Student: What are the two sequences?

Tutor: The target is Ferredoxin-2 from unclassified Bacillota, possibly just one domain of it: MILAGDPEAPVLVRREWCKGCGICIAMCPKKVLEAEPDGKALVARPEDCIKCEMCEIMCPDFAVRVVAKKAAAPAQGREAVHDGK

The starting design is a 92-residue minibinder: PSSHVRLARRNAKDLLKVYNKAKNKPSVPKDVVKIAKKTLRVTDKPIRIVENRVDDPDMPVLTIDNAPRYARMFVLVGPLKARRLQEFIDAQ

Student: Where do they meet?

Tutor: Mainly along the binder's second and third helices. They cover the target's helical residues I23, M27, E56, I57 and M58, its loop residues W17, P60, D61 and F62, and the charged R14, E53 and R65. Each effect rests on how a predicted structure scores at the interface, so structures and outcomes alike are computed, not measured.

Student: The first round is K81R. In helix 3, the binder's K81 hydrogen-bonds to the target backbone at E56, I57 and C59 and lies against P60 and F62. What happens?

Tutor: Predicted binding is reduced. Arginine keeps those contacts except the bond to E56, while the binder's K38 gains contact with target I57. Lysine's compact ammonium group probably fits the cluster of backbone oxygens better than a broad, flat guanidinium.

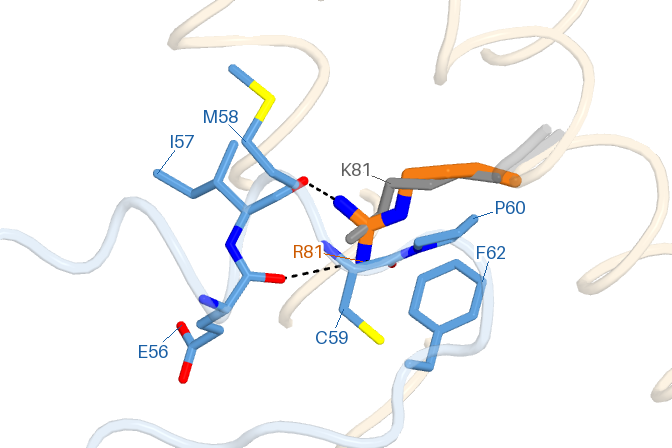
K81R beside target E56 through F62, with the old side chain gray, the new one orange and target residues blue. In every panel, a dashed line is a polar contact in that particular model; the text follows the consensus of the predictions, so the two can differ.

Student: What about N52V, in helix 2, where the asparagine has no steady contact with the target?

Tutor: It is computed to be strongly unfavorable, and the binder can no longer be placed with confidence. The contacts don't explain this, though a beta-branched valine might disturb the end of the helix.

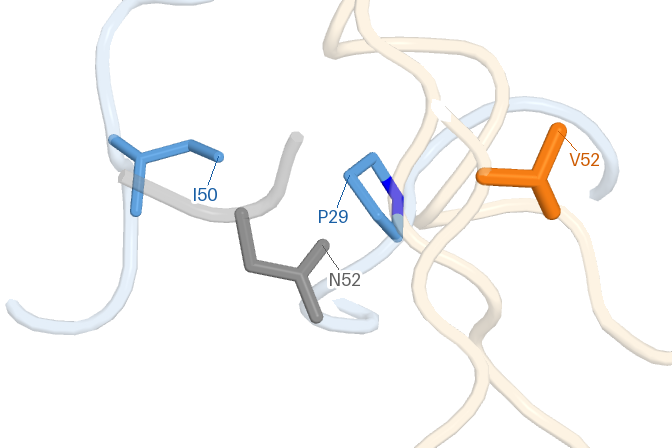
N52V overlaid on the earlier pose, with target P29 and I50.

Student: And K81Q, replacing the lysine that bonds to the target backbone?

Tutor: Predicted binding is sharply reduced, and no reliable pose emerges. Glutamine can donate hydrogen bonds but is shorter and neutral. Together with the arginine result, this suggests that both charge and shape matter here.

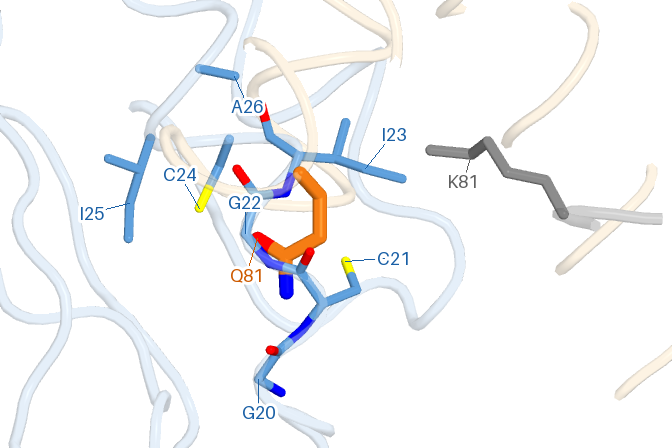
K81Q superimposed on the earlier pose, with target G20 through A26.

Student: The binder's V32, in helix 2, rests against target W17 and F62. How does V32W fare?

Tutor: It is far inferior by the score, and its position on the target is uncertain. Valine sits against two aromatic rings, where there is probably no room for a bulky indole.

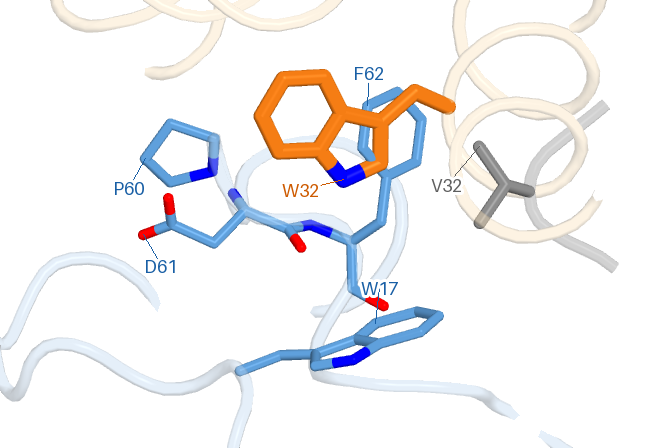
V32W placed on the earlier pose, with target W17, P60, D61 and F62.

Student: In helix 3, the binder's F88 also touches target W17. What does F88I do?

Tutor: Predicted binding is essentially unchanged. Isoleucine still meets W17, so a nonpolar side chain seems sufficient without a ring. The working design keeps F88.

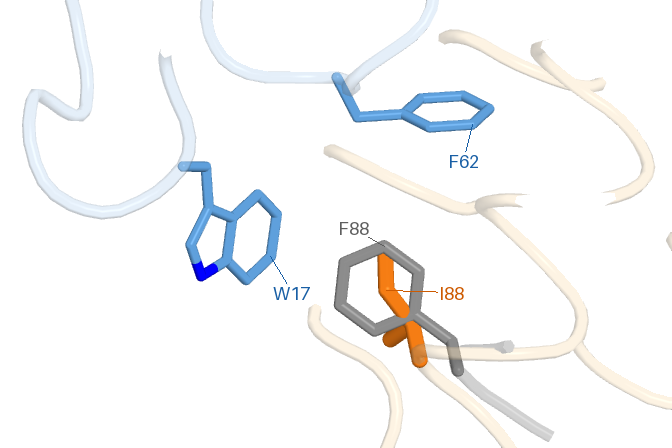
F88I near target W17 and F62.

Student: What of L80Q, where the helix 3 leucine covers target P60?

Tutor: That is computed to be very unfavorable, and the model finds no dependable binding arrangement. Losing nonpolar contact with the proline is one possibility, but without a trustworthy pose the cause remains open.

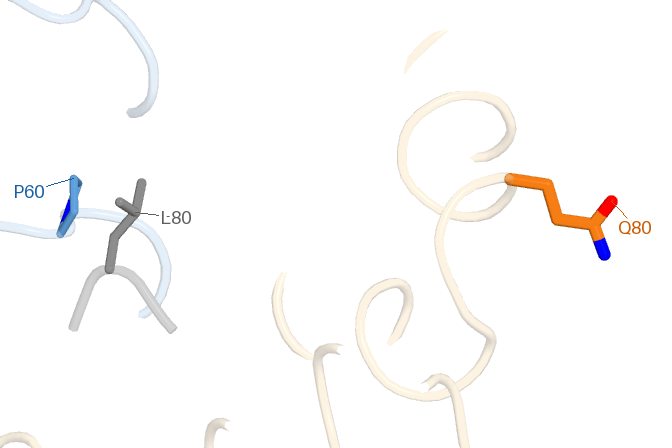
L80Q overlaid on the earlier pose, with target P60.

Student: F74Y adds a hydroxyl to a helix 3 residue that makes no consistent target contact. What follows?

Tutor: A large reduction in predicted binding, with the pose in doubt. The ring is near target M54, I57 and M58, so the hydroxyl may land in nonpolar surroundings without a hydrogen-bond partner.

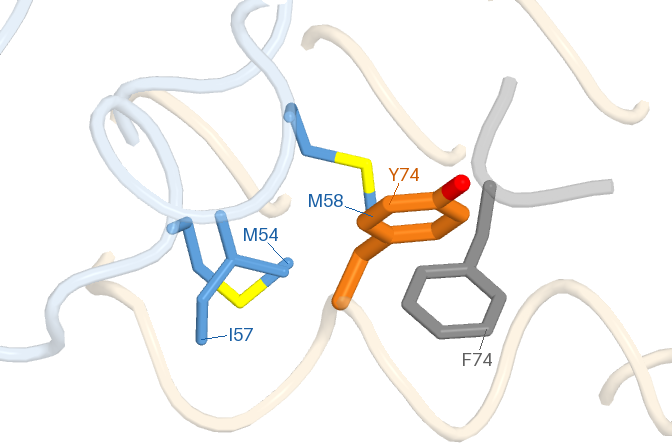
F74Y set onto the earlier pose, with target M54, I57 and M58.

Student: The binder's D31, in helix 2, forms salt bridges with target R14 and R65 and also leans on R65. How about D31E?

Tutor: It comes out about level by the score. Glutamate keeps the R14 bridge but loses R65, as does the binder's I35. An acid paired with R14 may be enough. The working design is still the starting sequence.

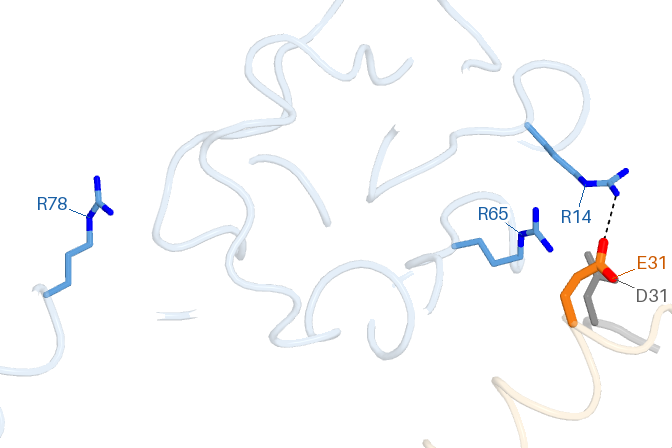
D31E with target R14, R65 and R78.

Student: What happens with G78L? That glycine in helix 3 makes no regular contact with the target.

Tutor: Predicted binding is improved, and G78L enters the working design. Leucine makes no steady target contact either, but the pose shifts and the binder's K81 now also lies against target I57. The effect is presumably indirect: leucine favors a helix more than glycine does and may support the binder's own packing.

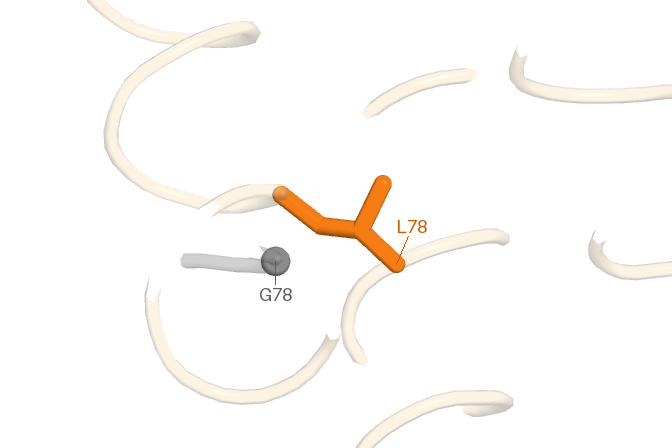
G78L, with no target residue close enough to draw.

Student: The binder's R84, in helix 3, now lies against target D61 and F62, close to the similarly charged K19. What does R84Y give?

Tutor: A design that is inferior by the score. Tyrosine keeps the D61 and F62 contacts and removes the like-charge pairing, but the binder's K81 loses target I57. Arginine's charge beside the acidic D61 may be worth more than any repulsion from K19 costs.

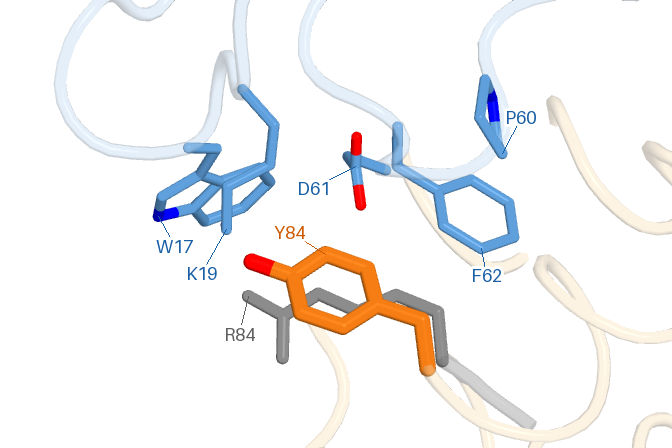
R84Y among target W17, K19, P60, D61 and F62.

Student: In a binder loop, M59 touches target P29, I50 and C52. How does M59L compare?

Tutor: Predicted binding is about the same, so methionine stays. Leucine holds P29 and I50 but loses C52, which suggests that this one contact contributes little.

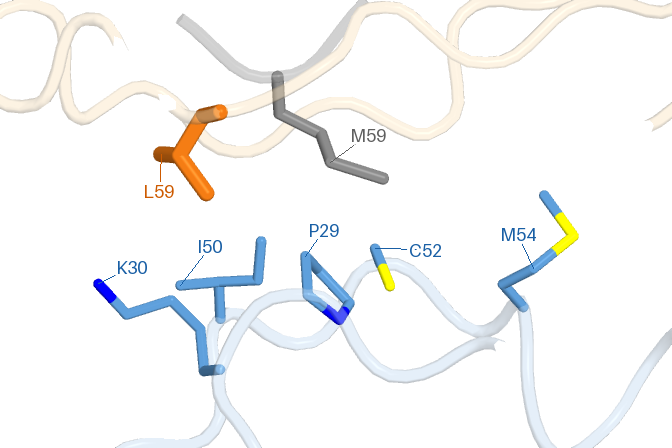
M59L with target P29, K30, I50, C52 and M54.

Student: What about L80E, again replacing the leucine on target P60?

Tutor: It is computed to be roughly neutral and is not kept. Glutamate still touches P60, probably through its methylene groups, so polarity alone cannot explain the glutamine result. The comparison is imperfect, because G78L is present now and was absent then.

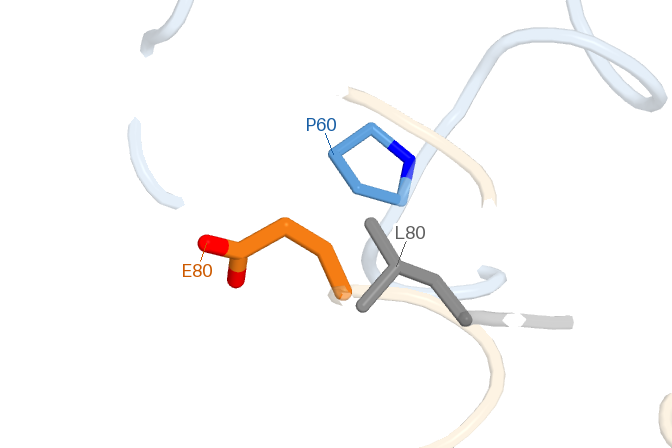
L80E next to target P60.

Student: The binder's T39, in helix 2, only grazes target I57. What is the effect of T39V?

Tutor: Predicted binding hardly changes, and T39 remains. Valine does pack against I57, but the binder's K81 loses both that residue and its bond to the E56 backbone, while binder M59 loses target I50. The gain and losses may cancel.

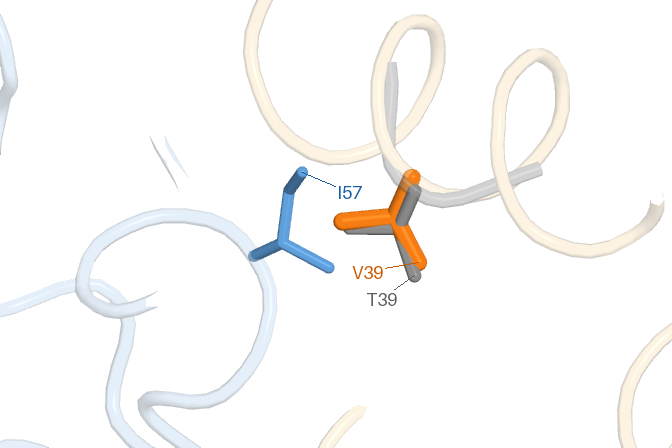
T39V near target I57, with the old binder overlaid on the new pose.

Student: And A71V, at a helix 3 alanine with no steady target contact?

Tutor: This is superior by the score and joins G78L in the working design. Valine has no steady target contact itself, but the pose moves. Binder V42 gains target I57, and binder V61 gains target P29 and C52. Meanwhile binder D56 loses a salt bridge to target K30, and binder M59 leaves target P29 and I50. The extra bulk plausibly adjusts packing within the binder, changing how it presents its nonpolar face.

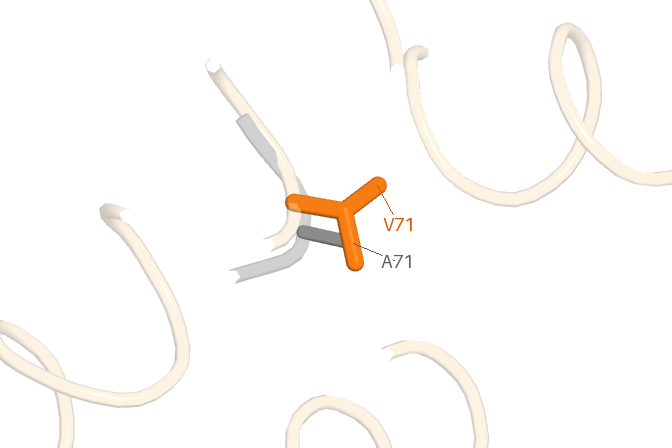
A71V, with no target residue near enough to show.

Student: How does S3A do? The serine is in helix 1, without a consistent target contact.

Tutor: It is computed to be neutral, or nearly so, and serine stays. Alanine makes no steady contact either. The binder's R69 loses a hydrogen bond to the backbone of target A26, apparently at little cost.

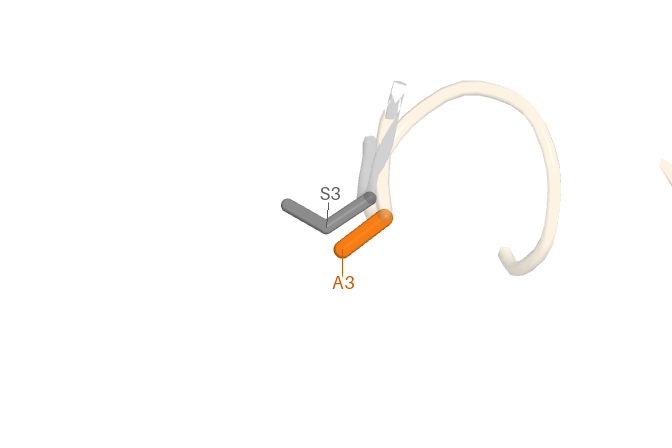
S3A, with no target residue within drawing range.

Student: The binder's K13, also in helix 1, has no regular target contact either. What about K13R?

Tutor: Predicted binding is practically unchanged, so it is not carried forward. Arginine keeps the charge and likewise stays clear of the target, which presumably leaves the interface little to respond to.

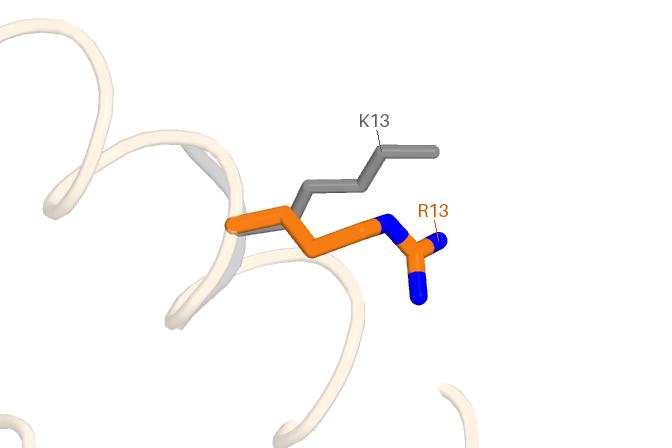
K13R, with no target residue close enough to appear.

Student: What does F88Y do to the phenylalanine resting on target W17?

Tutor: It is computed to be unfavorable. Tyrosine still touches W17, but the binder's K81 loses its bond to the target's E56 backbone. Since isoleucine was tolerated on an earlier design, the added polarity or length is the likely problem.

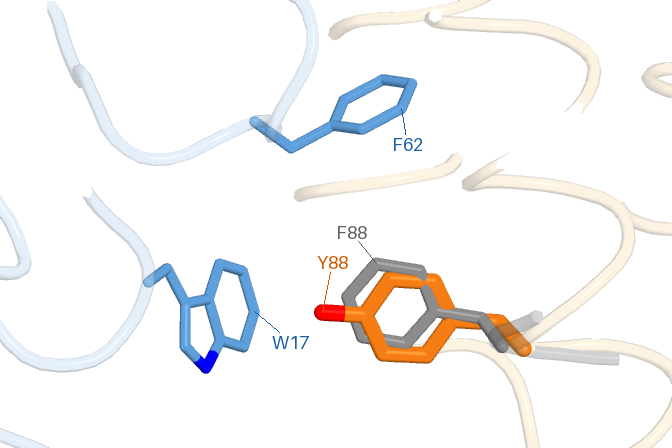
F88Y beside target W17 and F62.

Student: In helix 3, the binder's M73 contacts target I23, M27 and M58. How does M73T turn out?

Tutor: The two designs are about even by the score, and M73 is retained. Threonine keeps M27 and M58 but no longer reaches I23, and binder L85 loses target F62. Partial coverage of this patch appears to suffice.

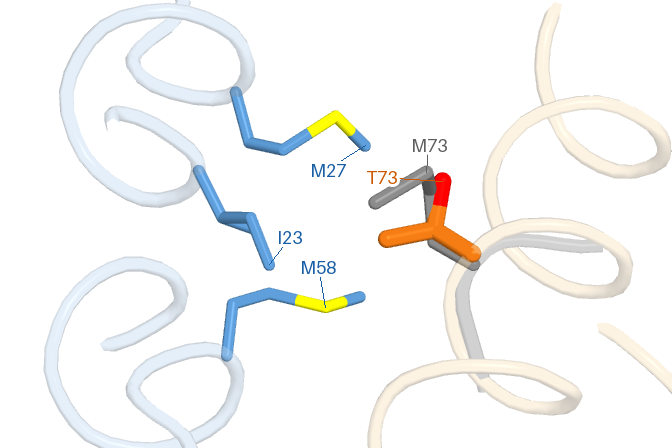
M73T with target I23, M27 and M58.

Student: Which design is best overall?

Tutor: The one carrying A71V + G78L, which is far superior to the start by the score and has a confidently predicted interface: PSSHVRLARRNAKDLLKVYNKAKNKPSVPKDVVKIAKKTLRVTDKPIRIVENRVDDPDMPVLTIDNAPRYVRMFVLVLPLKARRLQEFIDAQ

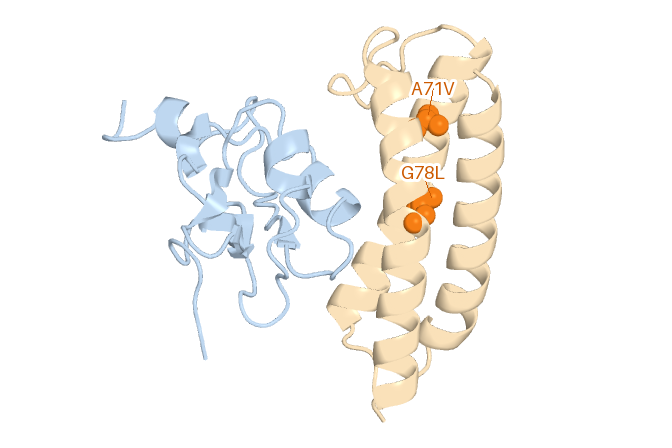
The whole final complex, with the target pale blue, the binder pale orange and the side chains that differ from the start as orange spheres.

Student: So what does this target want from a binder?

Tutor: The predictions favor a broad nonpolar face with a few well-placed charges. Binder V32, I35, A36, L85 and F88 cover the target's W17 and F62 patch. Position 32 seems to need a small side chain, while 88 accepts phenylalanine or isoleucine. In the final pose, binder Y70, M73, F74 and V77 spread over target I23, M27, M54, I57 and M58, with V42 and the loop residues M59, V61 and L62 extending the nonpolar contact.

Among the charges, the predictions favor lysine at binder position 81, bonding to the target backbone at E56, I57 and C59, and arginine at 84 beside target D61. Either acid serves at 31 opposite target R14. Binder K38 pairs with target E53 and E56, though it is never varied. Larger nonpolar residues at 71 and 78 are favored too, probably because they shape the binder from within.

The predictions argue against tryptophan at 32, valine at 52, glutamine at 80, arginine or glutamine at 81, and tyrosine at 74, 84 or 88.